This design problem concerns RecX from Zymomonas, a regulatory protein whose family is known for modulating the recombinase RecA; the chain used here may be only one domain of it. The binder is a 66-residue helical miniprotein. Everything below, structures and outcomes alike, is the output of a prediction model, and no experiment has tested any of it.

Target sequence: MTETQAVPQNLKNKQPKPLDEILLQQLALYYVGRYATSSKKLSDYLKRKINQSGWIGKKAPNIEAIILHCTNLGYINDPLFAEMKLSALMRRGYGMRRIKASLKIAGIDEKIIASLTEKNELSDSDHFLETAISYAQKRRLGPFYLKDDRDDIKVKRRHFAAMIRAGHSEDVIAKVFKIDIHEAEF

Starting binder sequence: MLTLEELAEAAKTLSLEEFKEVLKKFFAEQGKDNFPFYVWAKQILIFHGKIANQEEFEEFFDEIFS

A model of the two together, with the target as the first chain:
């Protein structure tokens, strides 16, 4: 006497139901209620959801109106988002050039980026040097590289390039590495 | 009335106990259902290392009104 195992029910891949004006706003509020986020991130999320689910609203989706609504409610604050992102990147040891690039990729308005970076560049040039030293220490670059091949030109070039990729200026790198950039063998 | 910008600035210097009193006053005046401020306050506290995660913030927030 053999009992056959019950056949599992077929699990349907359900397409999310098509979106309309009401559902799109509900998705937006769900997203900003979970994440302190930027206008661009919310816009990209909503565009992706429309593409995935389809649109059955009577009018074309108005993402800009939803972003404005979320901004008026206080969920969206791009200047504050950008300031916190800049601070996080500086704590990781990144230089201003890479920070500006990261803010652009995050979709922060150019006027906000310019204002924020101008404020930081004017306030403390020693902070940029301290940030570069911290990065070089964490990554064991330049004077913090304690291996036998430290004077190899290929090693020195690699370390300099790493500091450039992190967004530090040549002048700051020269100070951290204690070199004359104009006389160096790069 | 406390703004998000003022809250973010205060978080740089205030201890968690000082921050608790600031938030207690704000939510007593504005209501616990100011959800946008709740979301940003959480993120600001996590960013400054005052609170480790969502669960810890939920406990902290509940203690404000216990």
């Amino acid at each position: 006497m053999t009992e056959t195992q019950a056949v599992p029910q077929n699990l349907k891949n359900k397409q999310p139901k098509p979106l309309d004006e009401i559902l799109l706003q509900q998705l937006a509020l769900y997203y900003v209620g979970r994440y302190a986020t930027s206008s661009k991130k919310l816009s990209d999320y909503l565009k992706r959801k429309i593409n995935q689910s389809g649109w059955i609203g009577k009018k074309a989706p108005n993402i800009e109106a939803i972003i404005l609504h979320c901004t008026n409610l206080g969920y969206i604050n791009d200047p504050l988002f950008a300031e916190m992102k800049l601070s996080a990147l500086m704590r990781r040891g990144y230089g201003m050039r890479r920070i500006k690039a990261s803010l652009k990729i995050a979709g922060i308005d150019e006027k906000i980026i310019a204002s924020l970076t101008e404020k930081n560049e004017l306030s403390d040039s020693d902070h940029f040097l301290e940030t570069a030293i911290s990065y070089a220490q964490k990554r064991r670059l330049g004077p913090f590289y304690l291996k036998d091949d430290r004077d190899d030109i290929k090693v020195k070039r690699r370390h300099f390039a790493a500091m450039i990729r992190a967004g530090h200026s040549e002048d700051v790198i020269a100070k951290v590495f204690k070199i004359d950039i104009h006389e160096a063998e790069f | 009335m406390l703004t998000l910008e003022e809250l973010a600035e205060a978080a740089k210097t205030l201890s968690l106990e000082e921050f608790k009193e600031v938030l207690k006053k704000f939510f007593a005046e504005q209501g616990k259902d100011n959800f946008p401020f709740y979301v940003w306050a959480k993120q600001i506290l996590i960013f400054h290392g005052k609170i480790a995660n969502q669960e810890e913030f939920e406990e902290f927030f509940d203690e404000i009104f216990s």

The site on the target mixes two kinds of surface. L80, F81, M84 and A88 offer a greasy helical face, while G33, G74 and Y75 form a neighboring area with little side chain apart from the tyrosine ring. Charge sits close by: E83 lies beside the greasy face, R91 at its far end, and R34 next to G33. A binder has to cover the nonpolar surface closely without leaving these charges badly matched. The starting binder approaches mainly with helix 3, and helix 1 lies alongside. Each candidate below is compared with the parent, meaning the best design so far.

## Candidate 1: K12E, P36F, V39K

Three mutations arrive together. In the parent, K12 on helix 1 has no steady target contact. P36, near the start of helix 3, rests against the target's L73, G74 and Y75, and V39, one turn on, touches G33 and A36.

Together, K12E, P36F and V39K in the binder are expected to lower affinity for the target by a large margin, so the parent stays. The model cannot place this variant reliably, leaving no new contacts to read. Putting a charged lysine where valine met a nonpolar surface is a plausible problem, but the three effects cannot be separated.

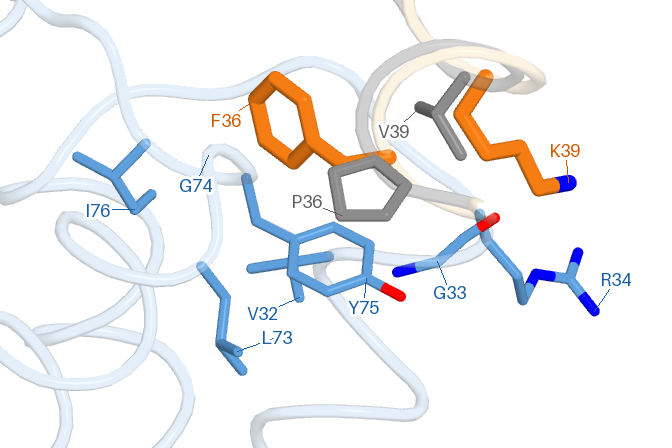
P36F and V39K laid onto the parent's pose near the target's G33, G74 and Y75, with old side chains gray, new ones orange and target residues blue. Here and below, any dashes link polar atoms that lie close in one sampled model; some don't hold up in repeat predictions, and the text doesn't count them.

## Candidate 2: F47H

F47 sits far along helix 3. Its ring lies against the target's M84, S87, A88 and R91, and its backbone hydrogen-bonds to R91. The mutation keeps a ring but makes it smaller and more polar.

Introducing F47H will, by prediction, lower binding to the target sharply, and the parent is kept. No dependable placement emerges for H47, so the contacts do not explain the loss.

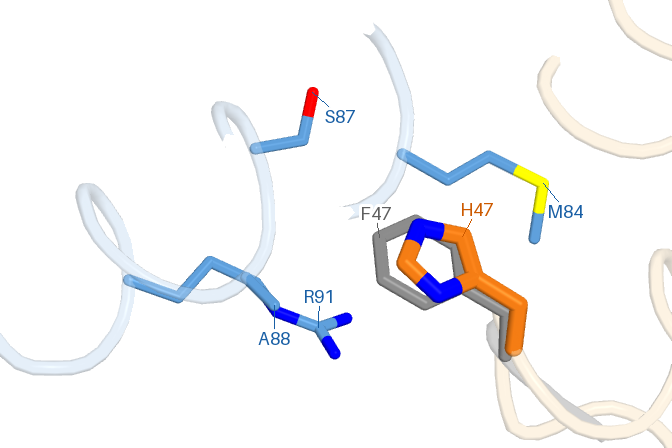
F47H laid onto the parent's pose, beside the target's M84, S87, A88 and R91.

## Candidate 3: K12M, P36M, F47D

Here K12, without a steady contact, becomes methionine; P36, set against L73, G74 and Y75, also becomes methionine; and F47, which covers M84, S87, A88 and R91, becomes aspartate.

Introduced into the binder, the three mutations give a predicted affinity that is severely compromised. The parent remains. Again the variant's pose is too uncertain to interpret. Aspartate swaps a large greasy ring for a small negative charge, which may cost contact with M84, but the longer side chain at 36 could be equally at fault.

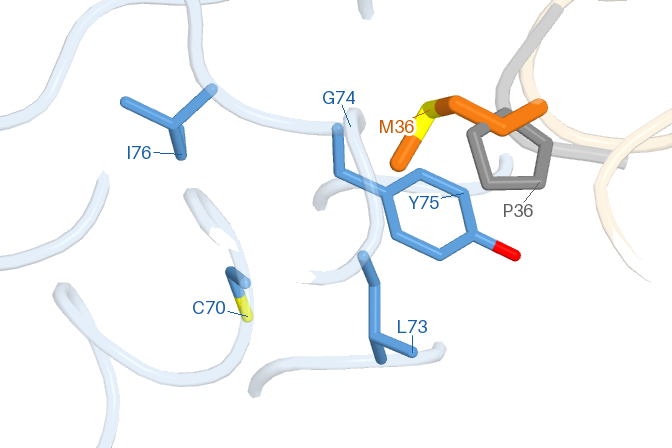
P36M laid onto the parent's pose, near the target's L73, G74 and Y75.

## Candidate 4: W40V

W40 lies at the center of helix 3's contact surface. It covers the target's A36, N77, L80, F81 and M84, and its side chain hydrogen-bonds to the backbone of G74 and Y75. Valine is nonpolar too, but much smaller and unable to form that hydrogen bond.

Carrying W40V, the binder forms a modelled interaction with the target that is much weaker than the parent's, so W40 stays. The model finds no trustworthy arrangement for V40. The likely reason is lost size together with the lost hydrogen bond.

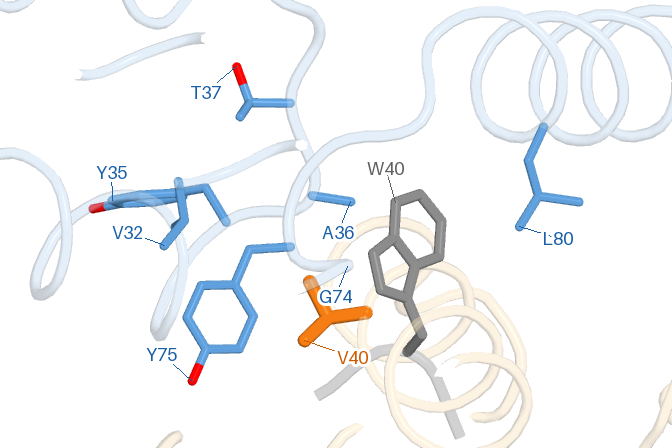
W40V beside the target's A36, G74, Y75 and L80.

## Candidate 5: P36V

This mutation tests position 36 alone. P36 fits against the target's L73, G74 and Y75, and valine is also compact and nonpolar.

Of the two, the parent and the P36V variant, the better predicted binder of the target is the parent, by a plain margin rather than a large one. P36 is retained. V36 cannot be located with confidence, so there are no new contacts to compare. Similar size and greasiness do not seem to be enough to replace proline here.

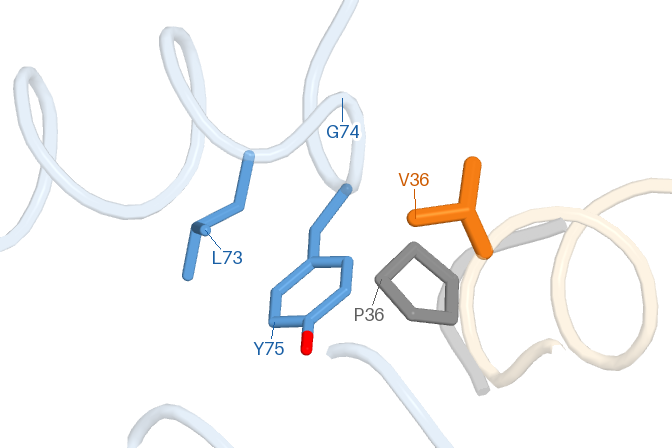
P36V beside the target's L73, G74 and Y75.

## Candidate 6: P36T

The same proline, with the same neighbors L73, G74 and Y75, now becomes threonine. Threonine is close to valine in size but carries a polar hydroxyl.

Our model estimated that P36T strongly diminished binding, and the parent is unchanged. The position of T36 is also unresolved. Added polarity against a largely nonpolar surface is a reasonable inference, though no contact confirms it.

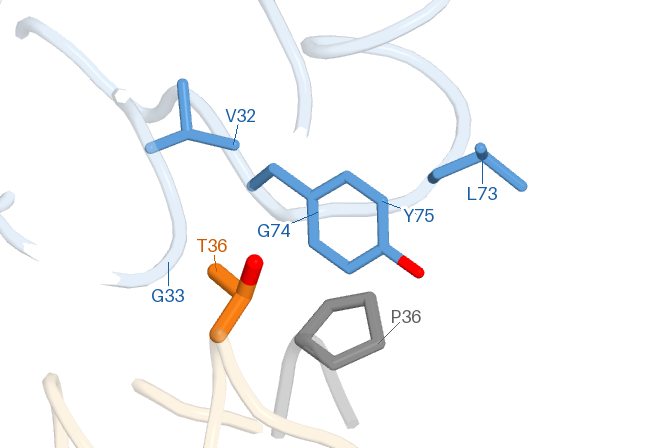
P36T beside the target's G33, L73, G74 and Y75.

## Candidate 7: A8M

Attention moves to helix 1. A8 faces the target but is so short that it only grazes L80. Methionine is nonpolar as well, and far longer.

The A8M mutation in the binder is expected to raise affinity for the target by a large margin, and this variant becomes the new parent. M8 now lies against L80 and M84, probably because its length lets it cover greasy surface that alanine could not reach. Helix 3 shifts its contacts too: P36 now meets V32 and G33 and keeps Y75 but leaves G74, F37 gains G74, and W40 loses its hydrogen bond to the G74 backbone.

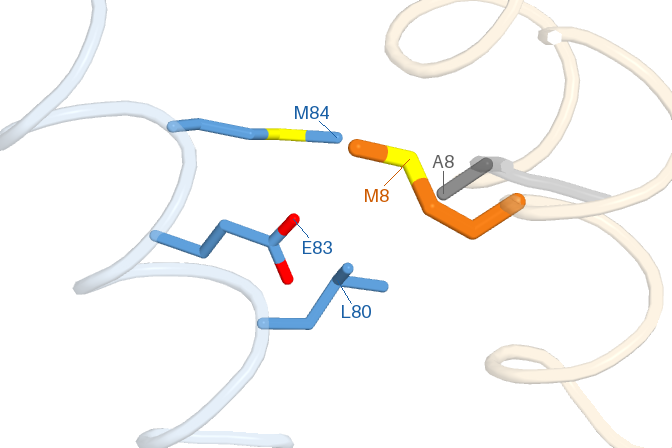
A8M beside the target's L80, E83 and M84.

## Candidate 8: P36F

With M8 in place, P36 touches the target's V32, G33 and Y75. This mutation puts a large aromatic ring there, on its own this time.

Introducing P36F will, according to the model, lower binding to the target greatly, so the parent keeps its proline. F36 has no pose worth interpreting. The ring is probably too bulky for a spot that holds a compact proline, and greasiness alone does not make up for that.

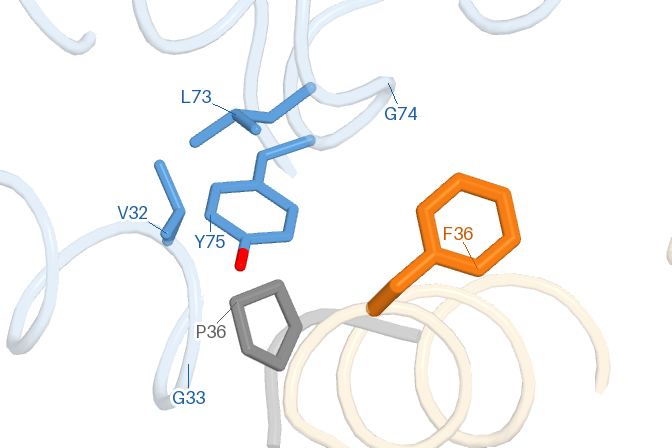
P36F beside the target's V32, G33, G74 and Y75.

## Candidate 9: F47N

In the current parent, F47 lies against M84 and S87. Asparagine is smaller and polar but uncharged.

Introduced into the binder, F47N gives a predicted affinity that is improved, by a plain margin, and the variant becomes the parent. N47 still touches M84, and both its side chain and its backbone hydrogen-bond to R91. On helix 1, L4 now meets L80, M8 reaches E83, and K12 forms a salt bridge with E83. The new polar contacts offer a plausible reason, although the changes on helix 1 may contribute as much.

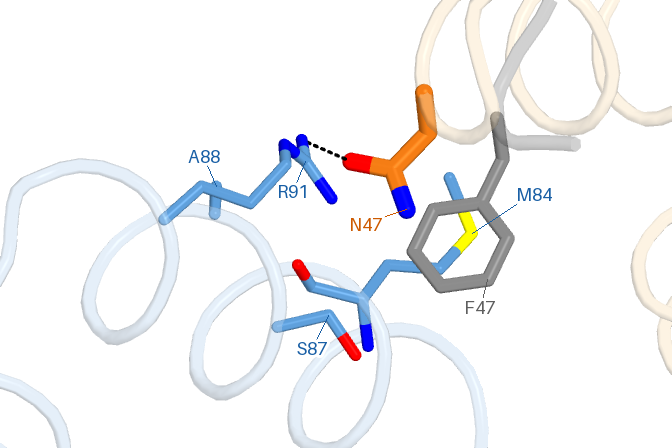
F47N beside the target's M84, S87, A88 and R91.

## Candidate 10: L4S, M8G, Q43M

Two mutations trim helix 1 and one changes helix 3. L4 covers L80; M8 covers L80, E83 and M84; and Q43 touches A36 and M84.

Carrying L4S, M8G and Q43M, the binder forms a predicted interaction with the target that is far weaker than the parent's, and none of the three is kept. The model settles on no reliable pose. Serine and glycine remove greasy bulk facing L80, which probably hurts, but the share owed to Q43M is unknown.

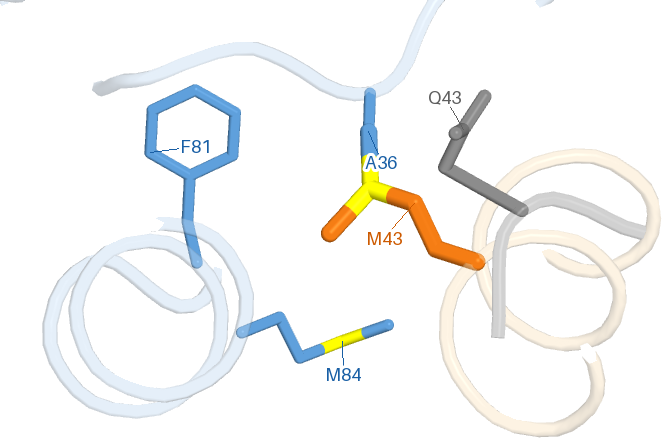
Q43M beside the target's A36, F81 and M84.

## Candidate 11: L2I

L2 sits in the loop before helix 1 and has no steady contact with the target. Isoleucine has the same size and greasiness in a different shape.

Of the two, the parent and the L2I variant, the better predicted binder of the target is neither; they come out about the same, and the parent stays. I2 has no steady contact either, which fits the flat result.

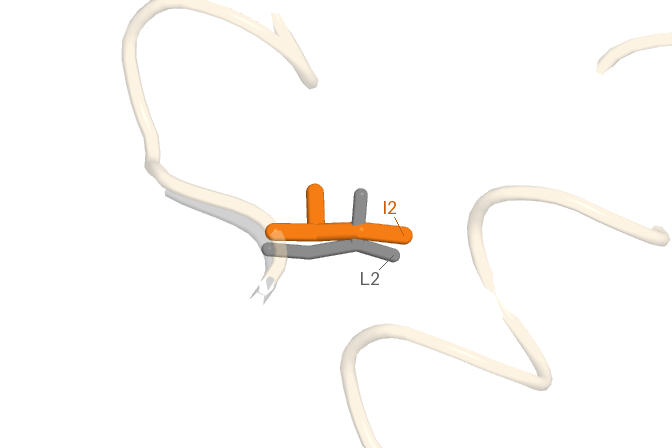
L2I, with no target residue close enough to be drawn.

## Candidate 12: E5R, T13I, Q30R

E5 on helix 1 hydrogen-bonds to the target's N77. T13, further along that helix, and Q30, in a loop, have no steady target contact. E5R reverses a charge, T13I adds greasiness and Q30R adds a positive charge.

Our model estimated that the three mutations together boosted binding, by a plain margin, and they are carried forward as the new parent. R5 forms a salt bridge with E83, where the old glutamate had the same charge as E83. That is the clearest likely reason, but not an isolated one. I13 and R30 still touch nothing steadily, while I44 gains contact with M84.

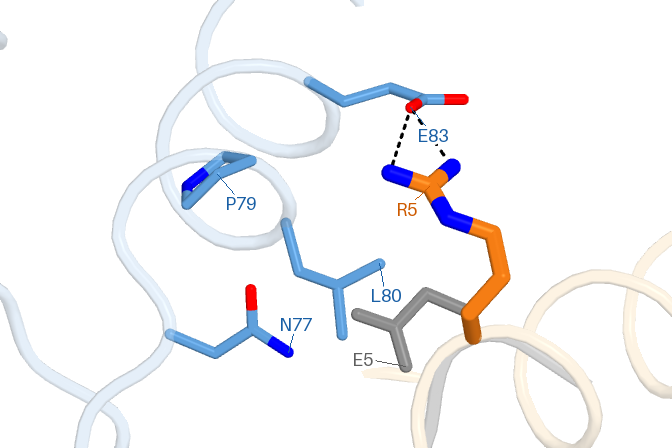
E5R beside the target's N77, P79, L80 and E83.

## Candidate 13: V39E

V39 touches the target's G33, R34 and Y35. Glutamate brings a negative charge close to the positive R34.

The V39E mutation in the binder is expected to lower affinity for the target by a large margin, so valine stays. E39 keeps only its contact with R34, and W40 loses N77. A charge probably suits this partly nonpolar surface poorly, and the nearby arginine does not appear to compensate.

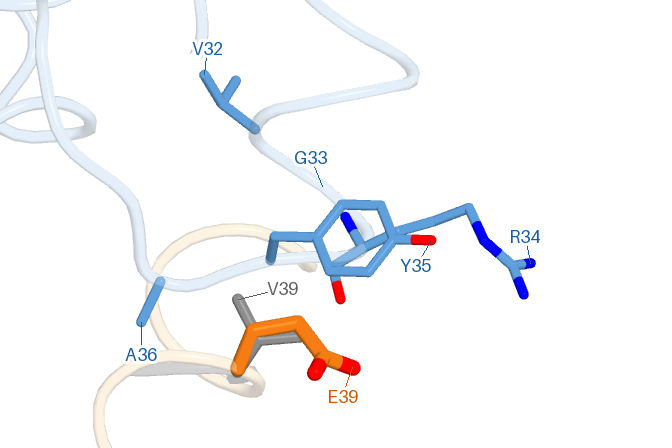
V39E beside the target's G33, R34, Y35 and A36.

## Candidate 14: N47F

This mutation restores phenylalanine at position 47 in the current parent. There, N47 touches M84, its side chain hydrogen-bonds to the M84 backbone, and its own backbone hydrogen-bonds to R91.

Introducing N47F will, by the model's estimate, leave binding to the target about intact, and the parent keeps N47. F47 lies against M84 and S87, while L4 loses L80 and both M8 and K12 lose E83. The contacts do not explain why so many changes leave the prediction level; greasy contact may offset the lost polar ones.

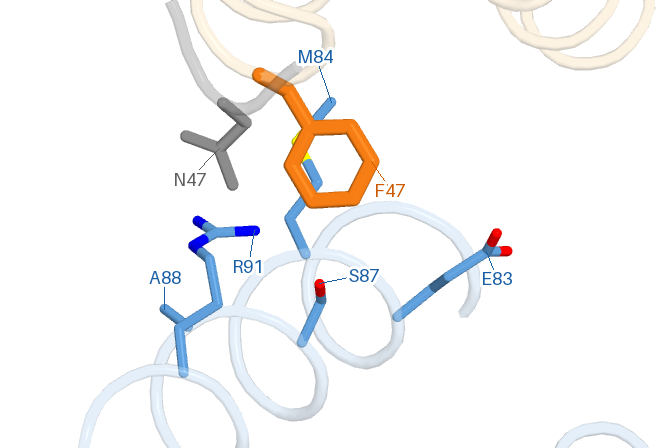
N47F beside the target's E83, M84, S87 and R91.

## Candidate 15: N34R, P36S, I44D

N34, in the loop before helix 3, lightly brushes Y75. P36 meets V32, G33 and Y75, and I44 rests on M84. All three change at once, to arginine, serine and aspartate.

Introduced into the binder, these mutations give a predicted affinity that is heavily compromised, and the parent stands. No firm placement is available. A negative charge facing the greasy M84 is a likely cost, as is losing the proline, but the set cannot be untangled.

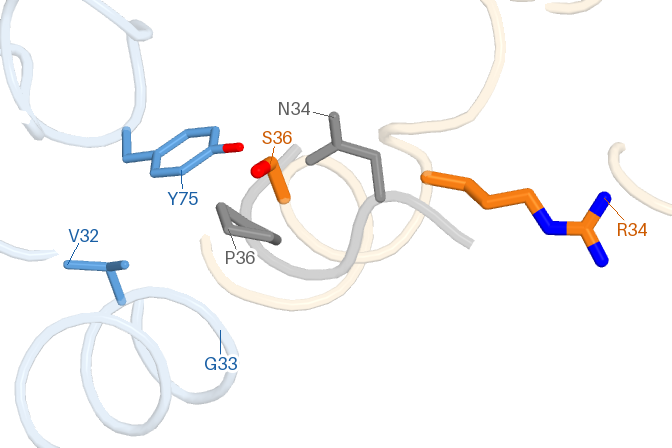
P36S and N34R laid onto the parent's pose, near the target's V32, G33 and Y75.

## Candidate 16: R5F

R5 forms its salt bridge with E83. Phenylalanine is large and greasy, with no charge to offer.

Carrying R5F, the binder forms a modelled interaction with the target that is much weaker than the parent's, so R5 is kept. F5 does find P79 and L80, and V39 gains A36. Even so, the prediction falls, probably because E83 loses its opposite charge at this position.

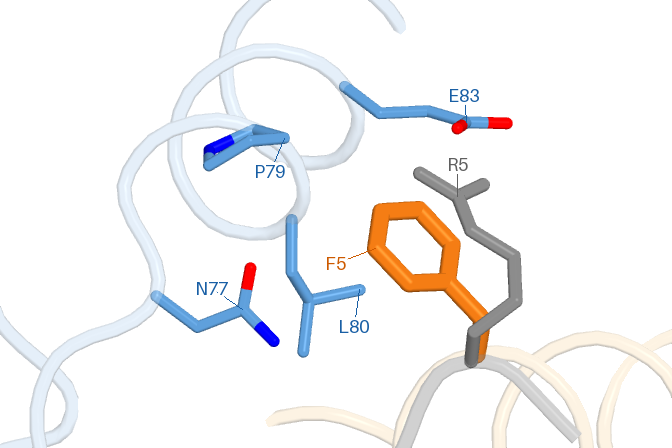
R5F beside the target's N77, P79, L80 and E83.

## Candidate 17: F37I

F37, next to P36 on helix 3, covers the target's G74 and Y75. Isoleucine is greasy but smaller and not aromatic.

Of the two, the parent and the F37I variant, the better predicted binder of the target is the parent, by a large margin. F37 remains. I37 keeps Y75 but loses G74, and F35 loses G33, while V39 gains A36. The smaller side chain, without a ring to set against Y75, is the likely weakness.

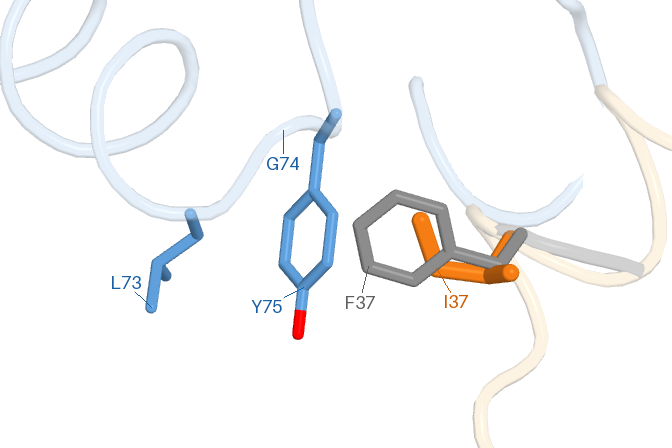
F37I beside the target's L73, G74 and Y75.

## What this target wants from a binder

The best design overall is the parent from candidate 12, which carries A8M, F47N, E5R, T13I and Q30R. It is predicted to bind far better than the starting design.

Final binder sequence: MLTLRELMEAAKILSLEEFKEVLKKFFAERGKDNFPFYVWAKQILINHGKIANQEEFEEFFDEIFS

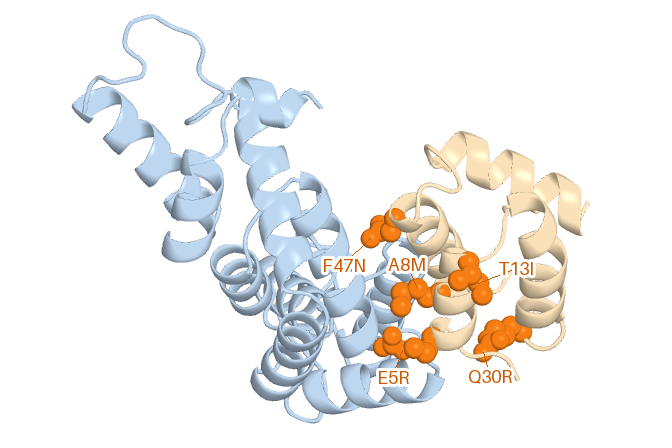
The whole final complex, with the target in pale blue, the binder in pale orange and the side chains that differ from the start as orange spheres.

The predictions favor a helix 3 that stays largely nonpolar where it meets the target. Position 40 favors tryptophan, whose size and hydrogen bonding valine cannot match. Position 36 favors proline: phenylalanine, valine and threonine each fare worse alone, and methionine and serine fail only in company. Position 37 favors a large aromatic near Y75, and position 39 a small greasy residue, since glutamate there does badly despite R34.

On helix 1, the predictions favor a long nonpolar side chain at position 8 to cover L80 and M84. At position 5 they favor a positive charge facing E83 over a greasy ring, although the gain from arginine came alongside two other mutations. E9 still sits near E83 with the same charge, an untested place to look next.

Position 47 is more forgiving than it first appears. Asparagine and phenylalanine come out level in the latest parent, whereas histidine fared badly in the starting design, as did aspartate alongside other mutations. The predictions also advise against trimming helix 1 at L4 and M8 or putting a negative charge at position 44, though those warnings come only from combined mutations.